# Substitutions in a nanobody against an excisionase family protein

The target is an excisionase family DNA-binding protein from Geodermatophilaceae, and the binder is a nanobody (VHH).

Target sequence: MTTRATQGPDVGRSPLLTVAQAGEYLGTGERFIRRLITERRIAYVKVGKYVRLERSTLDTFVDAGRVHSQR

Starting nanobody: EVQLVESGGGTVQPGGSLRLSCEVSGTGFGIFRMGWDRQAPGKQRELVATILSSGSITYADSVKGRFAISRDKDKNTVYLEMNNLKPEDTAVYYCDVDVIDEEYFRVIRSWGQGTQVTVSS

Co-folded model of the target and the binder:
Amino acid sequence: MTTRATQGPDVGRSPLLTVAQAGEYLGTGERFIRRLITERRIAYVKVGKYVRLERSTLDTFVDAGRVHSQR
Amino acid sequence: EVQLVESGGGTVQPGGSLRLSCEVSGTGFGIFRMGWDRQAPGKQRELVATILSSGSITYADSVKGRFAISRDKDKNTVYLEMNNLKPEDTAVYYCDVDVIDEEYFRVIRSWGQGTQVTVSS
Repeated sequence: MTTRATQGPDVGRSPLLTVAQAGEYLGTGERFIRRLITERRIAYVKVGKYVRLERSTLDTFVDAGRVHSQR
Repeated sequence: EVQLVESGGGTVQPGGSLRLSCEVSGTGFGIFRMGWDRQAPGKQRELVATILSSGSITYADSVKGRFAISRDKDKNTVYLEMNNLKPEDTAVYYCDVDVIDEEYFRVIRSWGQGTQVTVSS
């Protein structure tokens, strides 16, 4: 019998994050996000002159980077 | 290399409490997800609780209200406070993490060796 974990109140929105917030989201920090942008490994948007990242784009980055074997 | 050190298991009476901890060490990675799975003999491994780097928390229905997950970001340590323990909570509990390897842009899932929790009268 498998018990499904209850999902929190995540309403499914994809907010725009600052570079700092994106780093916190991934657990890596801001420098890593800036490196992703510089190496063109992640899409971002400009709001005026400010860089923003969609949370959905960060989720896609994580999913694309998964190693498909369990340790 | 990601290293996981689990502790806090043991034997308690029904209604008792235990606190599990798992310290994640190493360099060159970010920690995206930390959590706990468990596996009782002859049963499938099941998710118990997770906490994302964002602070988002998920619990299995069977433990909601009794267990609490938390983390200490400064020490890369995740905790599981287990209260009102029942015989059906008896299992090996595994620390379960997703890390982002910053050098190679990979997401790696790792488990600890597990710690036994036994609830018996």

Numbering is sequential along each chain and follows no antibody scheme. The site on the target combines helical residues with nonpolar surface (Y25, L26, F32, L36, V62), a loop at G27 and T28, and accessible backbone at G65 and V67. It also includes several arginines, among them R35, R41 and R66. The nanobody's CDR1 and CDR2 meet the region around target Y25, while CDR3 covers most of the rest.

All structures and binding outcomes here come from computation, and none has been measured. Each mutant is made from and compared with the working design, the best one so far. Substitutions are always in the nanobody, and target residues are marked as such.

## 1. G30->I and E103->G

G30 in CDR1 grazes target G27 and T28, and E103 in CDR3 lies at the edge of target R35. The pair is predicted to be severely damaging, and no reliable binding pose emerges. Removing a glycine from one loop and adding one to another could disturb the shape of either, but the two effects cannot be separated.

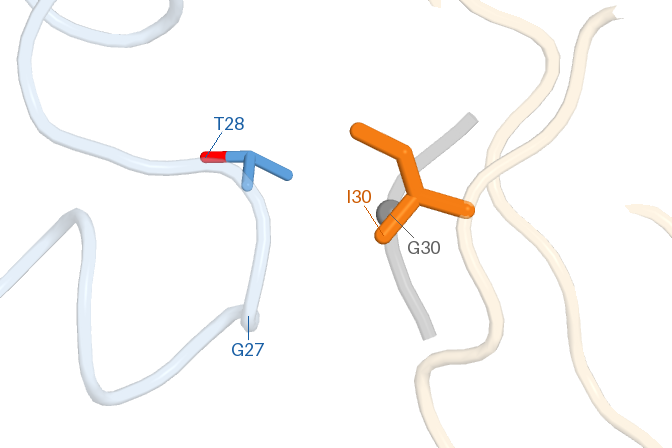
G30->I beside target G27 and T28, with the old side chain in gray, the new one in orange and target residues in blue. In every panel, a dashed line is a polar contact in that particular model; a bond that most other predictions lack is treated as absent in the text.

## 2. F32->Y and E102->L

The nanobody's F32, in CDR1, rests against target Y25, L26 and V62. E102 in CDR3 lies on target T28 and F32, and its backbone hydrogen-bonds to target R35.

This mutant is predicted to be advantageous and becomes the working design. Y32 keeps contact with target L26 and V62 but not Y25, while L102 keeps all of the glutamate's contacts. Leucine plausibly suits the target's aromatic ring better than a carboxylate does, and a backbone bond needs no acidic side chain. The tyrosine may also contribute.

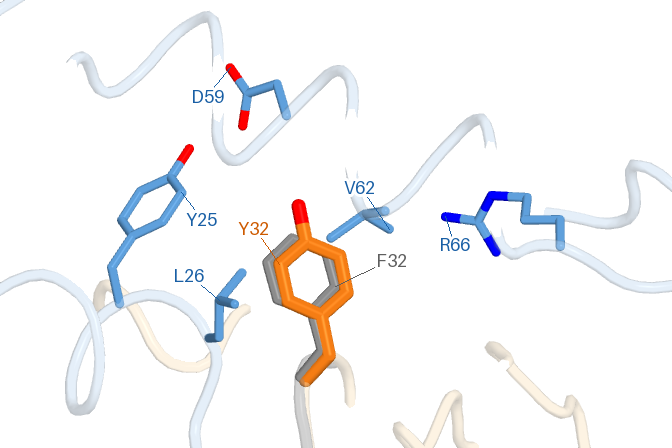
Nanobody F32->Y among target Y25, L26, D59, V62 and R66.

## 3. F105->I

F105 in CDR3 contacts target F32, R35, L36, E39, R41 and F61. Isoleucine is predicted to be tolerated, with about the same result, and is not carried forward. It reaches all these residues except target E39, and elsewhere the backbone bond between I31 and target G27 disappears. A branched aliphatic side chain appears able to stand in for the ring.

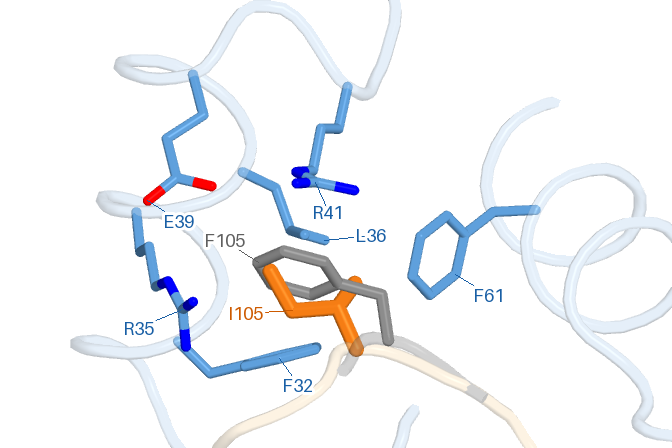
F105->I with target F32, R35, L36, E39, R41 and F61.

## 4. D98->G and V107->L

In CDR3, D98 forms a salt bridge with target R66. V107 sits against target V62, G65 and R66 and makes backbone-to-backbone hydrogen bonds with target G65 and V67. Changing both is predicted to be very damaging, leaving the nanobody's placement uncertain. Glycine cannot make the salt bridge, and the longer leucine might push the paired backbones apart. Either could account for the loss.

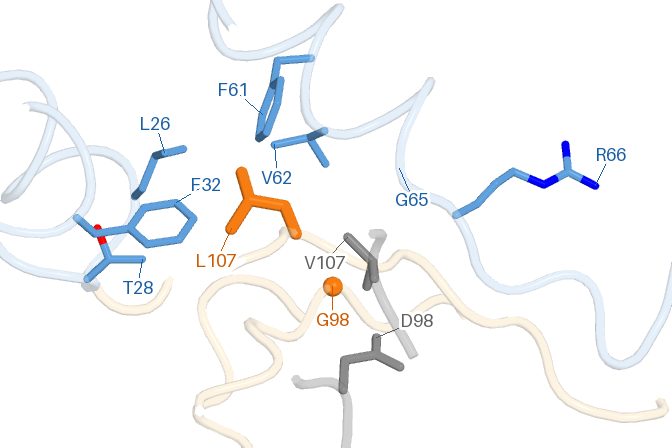
V107->L and D98->G with nearby target residues, including V62, G65 and R66.

## 5. S53->L, F105->G and V107->Y

S53 in CDR2 hydrogen-bonds to the backbone of target Y25. F105 covers the patch around target F32 and L36, and V107 pairs with the backbone of target G65 and V67. The combination is predicted to be strongly damaging and gives no dependable complex. Glycine probably leaves the nonpolar patch uncovered, while leucine and tyrosine add bulk where smaller residues fit.

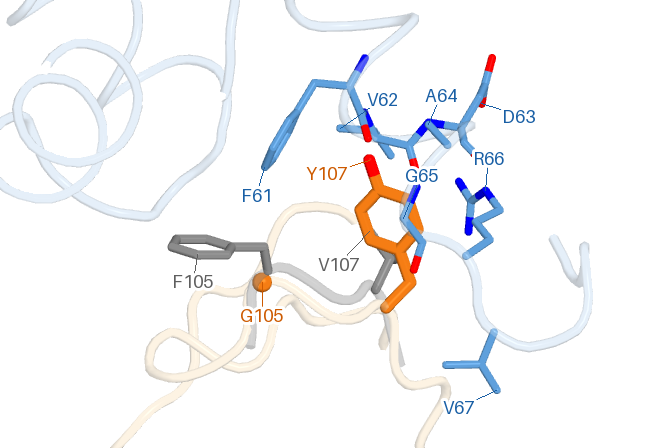
V107->Y and F105->G, laid onto the earlier design's pose, beside target F61 through V67.

## 6. Y32->W, S53->R and R106->H

Y32 contacts target L26 and V62, S53 bonds to the backbone of target Y25, and R106 in CDR3 leans on target V67. Together the substitutions are predicted to be severely damaging, and new contacts cannot be assigned with confidence. Crowding is one possible cause, since tryptophan and arginine both enlarge side chains facing the same short stretch of target.

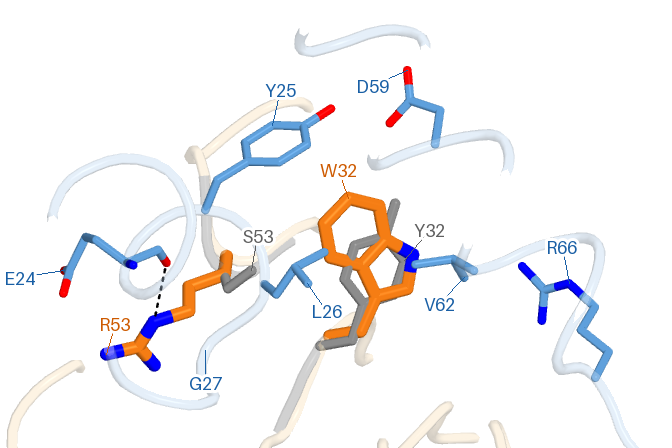
Y32->W and S53->R near target E24 through G27, D59, V62 and R66.

## 7. E103->I and V107->Q

In the working design, the backbone of E103 hydrogen-bonds to target R35, and V107 nestles against target V62, G65 and R66. This mutant is predicted to be highly damaging, with no convincing pose. Glutamine would bring a longer, polar group to a spot occupied by a compact nonpolar one. The beta-branched isoleucine could also alter the turn of CDR3.

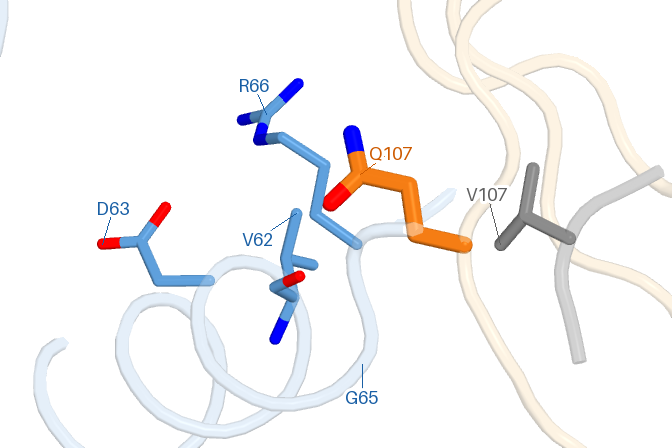
V107->Q beside target V62, D63, G65 and R66.

## 8. E103->D

E103, which bonds to target R35 through its backbone, is shortened by one methylene and keeps its charge. The change is predicted to be tolerated but essentially neutral, so the working design retains glutamate. D103 only brushes target R35, which suggests that this particular hydrogen bond is dispensable.

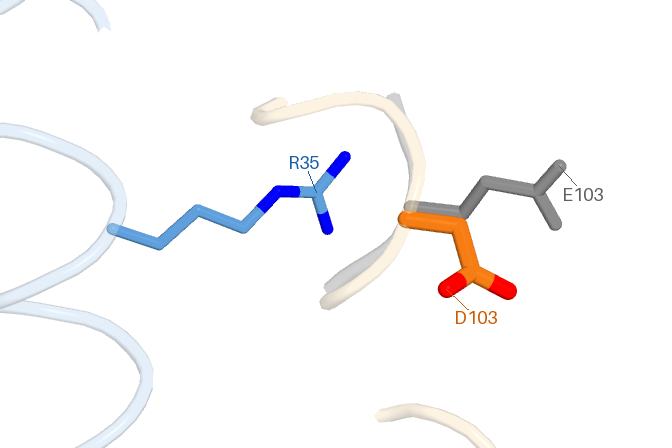
E103->D next to target R35.

## 9. Y32->H, S54->N and I100->F

Y32 lies on target L26 and V62, S54 in CDR2 on target Y25, and I100 in CDR3 on target L26, T28 and F32. Replacing all three is predicted to be very damaging, and the complex has no trustworthy arrangement. Packing around target L26 may suffer from two sides, as histidine offers less nonpolar surface and phenylalanine needs more room. The asparagine's share is unknown.

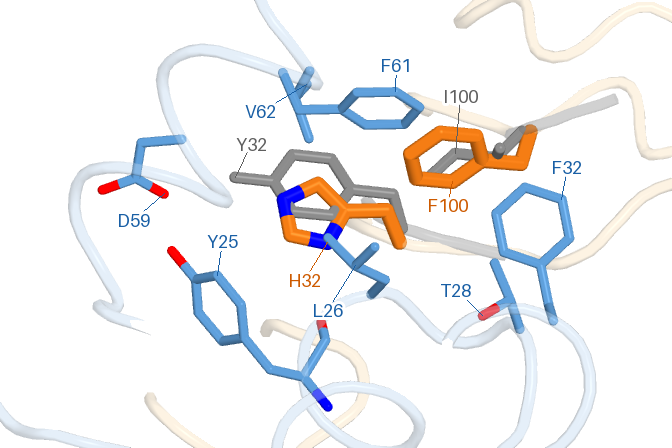
I100->F and Y32->H with target residues including L26, T28, F32 and V62.

## 10. S53->A, E103->D and R106->V

S53 hydrogen-bonds to the backbone of target Y25, the E103 backbone bonds to target R35, and R106 contacts target V67. The set is predicted to be advantageous, and all three substitutions enter the working design.

A53 makes only glancing contact with target E24 through G27, as D103 does with target R35, while V106 stays against target V67. Since E103->D alone is neutral in mutant 8, the gain more likely involves the other two. Valine keeps a nonpolar contact while removing a positive charge near an arginine-rich surface, and the serine's hydrogen bond appears unnecessary.

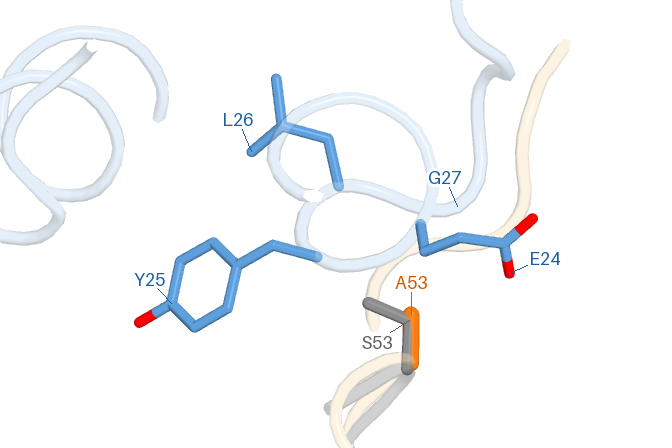
S53->A beside target E24, Y25, L26 and G27.

## 11. G30->N and D98->G

G30 lightly touches target G27 and T28, and D98 pairs its charge with target R66. The double substitution is predicted to be severely damaging, without a reliable pose. D98->G is shared with mutant 4, which points toward the lost salt bridge, although a side chain at position 30 could be harmful in its own right.

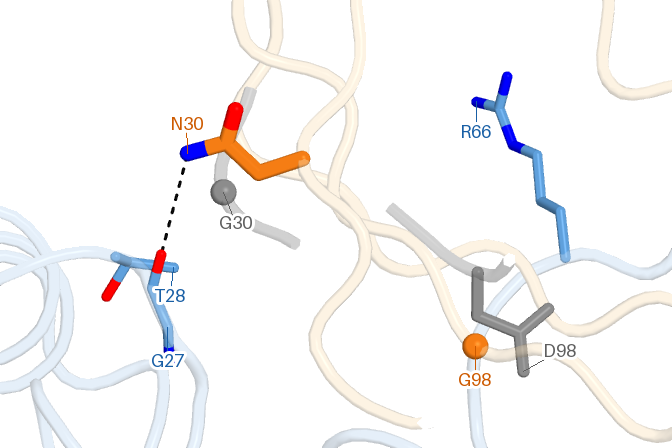
G30->N and D98->G with target G27, T28 and R66.

## 12. L102->P and I108->L

L102 covers target T28 and F32 and bonds through its backbone to target R35. I108, also in CDR3, has no consistent target contact. These changes are predicted to be strongly damaging, and the binding geometry is unresolved. Proline restricts the backbone and lacks an amide hydrogen, so it may distort the loop near target R35. An indirect effect of I108->L remains possible.

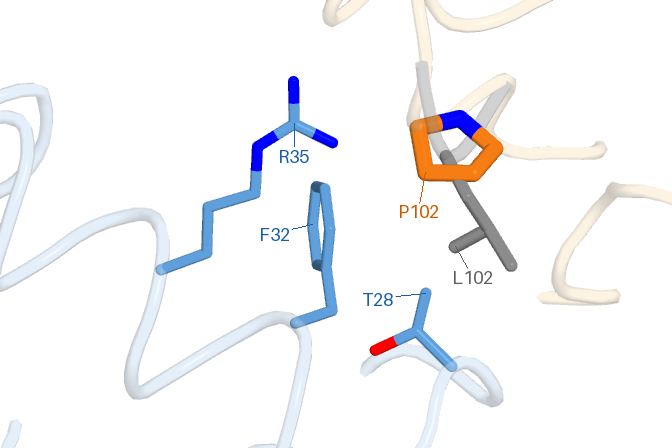
L102->P near target T28, F32 and R35.

## 13. L52->K and F105->I

L52 in CDR2 makes no lasting contact with the target, whereas F105 now lies against target F32, R35, L36, E39 and R41. The pair is predicted to be advantageous, and both are carried forward.

K52 likewise has no steady partner. I105 exchanges target E39 for target F61, and the D103 backbone gains a hydrogen bond to target R35. Because F105->I alone is neutral in mutant 3, the benefit may come from the lysine or from a better fit of isoleucine in the since-altered CDR3. The contacts do not settle which.

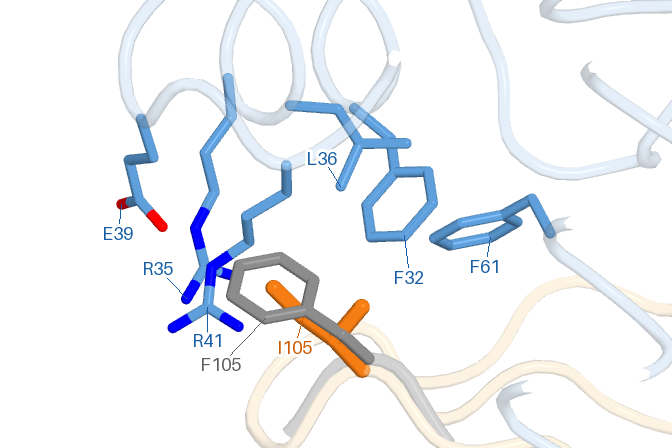
F105->I among target F32, R35, L36, E39, R41 and F61.

## 14. G30->L and D98->W

G30 skims target G27 and T28, and D98 holds the salt bridge to target R66. Enlarging both is predicted to be highly damaging, and no credible pose results. Tryptophan removes the charge pairing, while leucine may crowd the target loop or reshape CDR1.

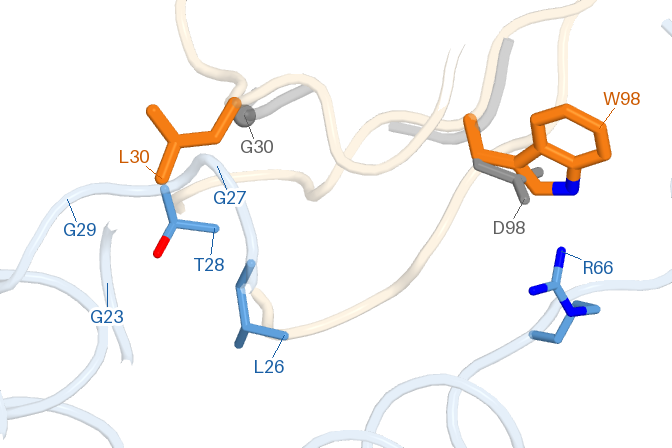
G30->L and D98->W, laid onto the earlier design's pose, with target G23, L26 through G29, and R66.

## 15. G30->S and Y32->W

Within CDR1, G30 borders target G27 and T28, and Y32 rests on target L26 and V62. The mutant is predicted to be very damaging, with no well-defined interface. Even serine may be unsuitable if the loop needs backbone angles that favor glycine. Tryptophan, also present in mutant 6, may instead be too large for its place.

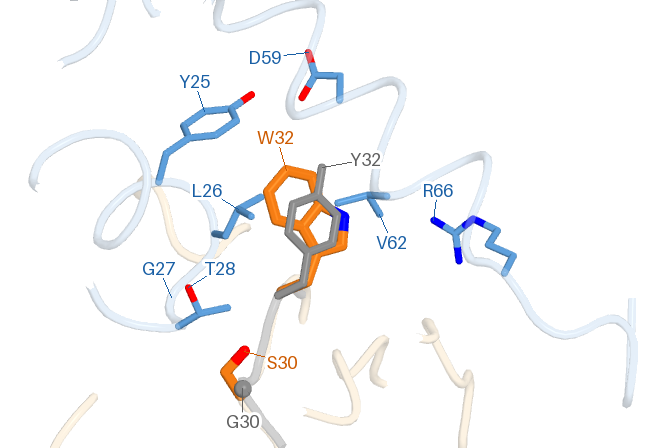
Y32->W and G30->S near target Y25 through T28, D59, V62 and R66.

## 16. G30->K and I100->V

G30 makes marginal contact with target G27 and T28, while I100 fits against target L26, T28 and F32. This combination is predicted to be severely damaging and cannot be placed reliably on the target. Valine removes a carbon from a nonpolar contact, which may loosen it. Every mutant so far that replaces G30 also fares badly, casting suspicion on the lysine.

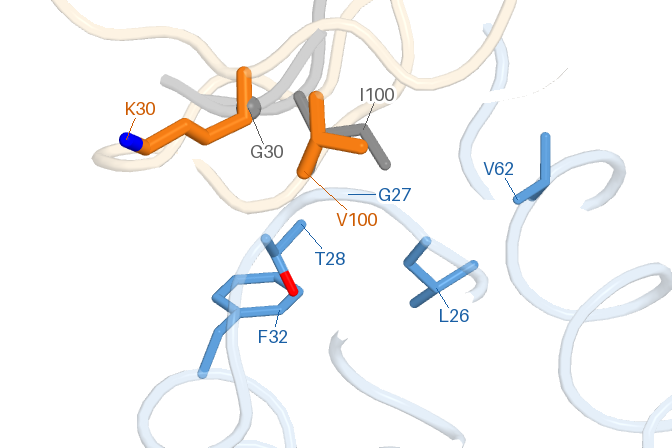
I100->V and G30->K with target L26, G27, T28, F32 and V62.

## 17. Y32->Q and D103->N

Y32 meets target L26 and V62, and the D103 backbone bonds to target R35. The two amides are predicted to be strongly damaging, leaving the pose in doubt. Glutamine gives up an aromatic surface against nonpolar residues, and asparagine removes a negative charge near an arginine. Both losses are plausible causes.

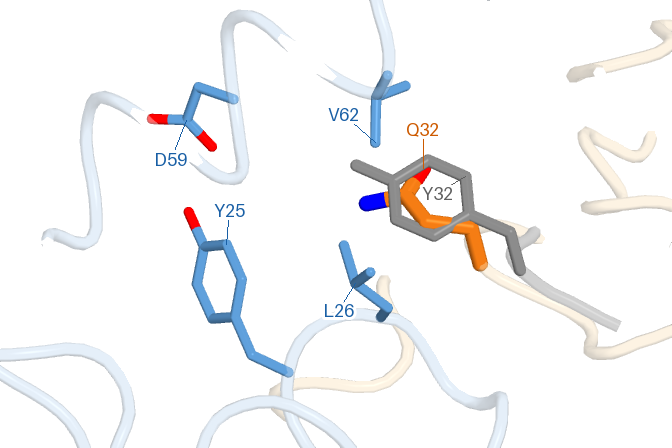
Y32->Q beside target Y25, L26, D59 and V62.

## 18. Y104->R

Y104 sits in CDR3 without any persistent target contact. Arginine here is predicted to be advantageous and joins the working design. R104 has no persistent contact either, so although the gain belongs to this one substitution, the interface contacts do not explain it.

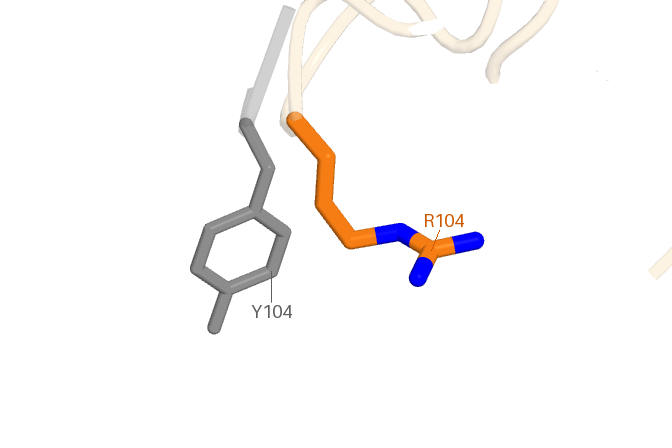
Y104->R, with no target residue close enough to be drawn.

## 19. I31->G

I31 in CDR1 makes a backbone-to-backbone hydrogen bond with target G27. Removing its side chain is predicted to be severely damaging. G31 loses steady contact with the target, while Y32 picks up contacts with target Y25 and D59, including a hydrogen bond to the latter.

Mutant 3 loses the same backbone bond at no evident cost, so that loss alone is an unlikely explanation. The isoleucine side chain may instead help hold CDR1 in shape, with a second glycine next to G30 leaving it too flexible.

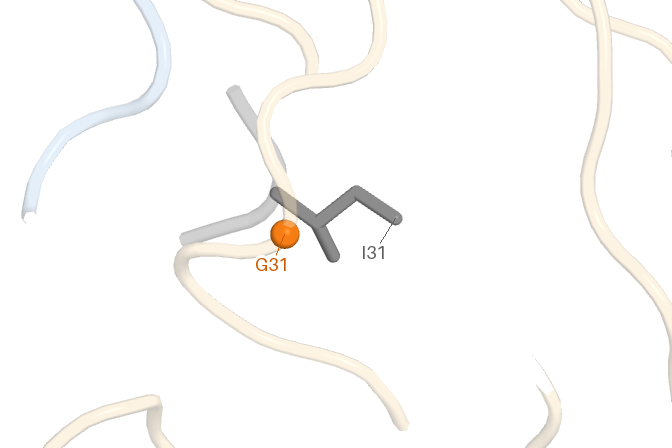
I31->G, with the old binder laid onto the new pose and no target residue close enough to be drawn.

## The final design

Mutant 18 is the best overall. It carries F32->Y, L52->K, S53->A, E102->L, E103->D, Y104->R, F105->I and R106->V. Together these are predicted to be strongly advantageous over the starting nanobody, and the interface is modelled with confidence.

Final sequence: EVQLVESGGGTVQPGGSLRLSCEVSGTGFGIYRMGWDRQAPGKQRELVATIKASGSITYADSVKGRFAISRDKDKNTVYLEMNNLKPEDTAVYYCDVDVIDLDRIVVIRSWGQGTQVTVSS

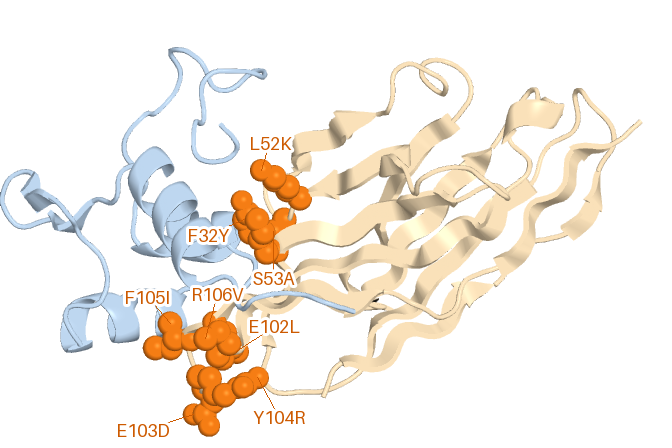
The whole final complex, with the target in pale blue, the nanobody in pale orange and side chains that differ from the start as orange spheres.

## What this target wants from a binder

The predictions favor closely fitted, largely nonpolar side chains over target L26, F32, L36 and V62. On the nanobody, that means tyrosine or phenylalanine at 32, isoleucine at 100, leucine at 102, and isoleucine or phenylalanine at 105. Valines at 106 and 107 suit the stretch from target G65 to V67, where V107 pairs with the backbone.

Around this core, the favored designs keep D98 opposite target R66, an acidic residue at 103 near target R35, small residues at 53 and 54, and G30 followed by I31. Positive charge is accepted at 52 and favored at 104, both without steady target contact.

The predictions argue most directly against glycine at 31. They also disfavor mutants that replace G30, D98 or I100, enlarge S53 or V107, put proline at 102 or glycine at 105, or bring tryptophan, histidine or glutamine to 32. These warnings all come from combined substitutions, so each is less certain for its individual position.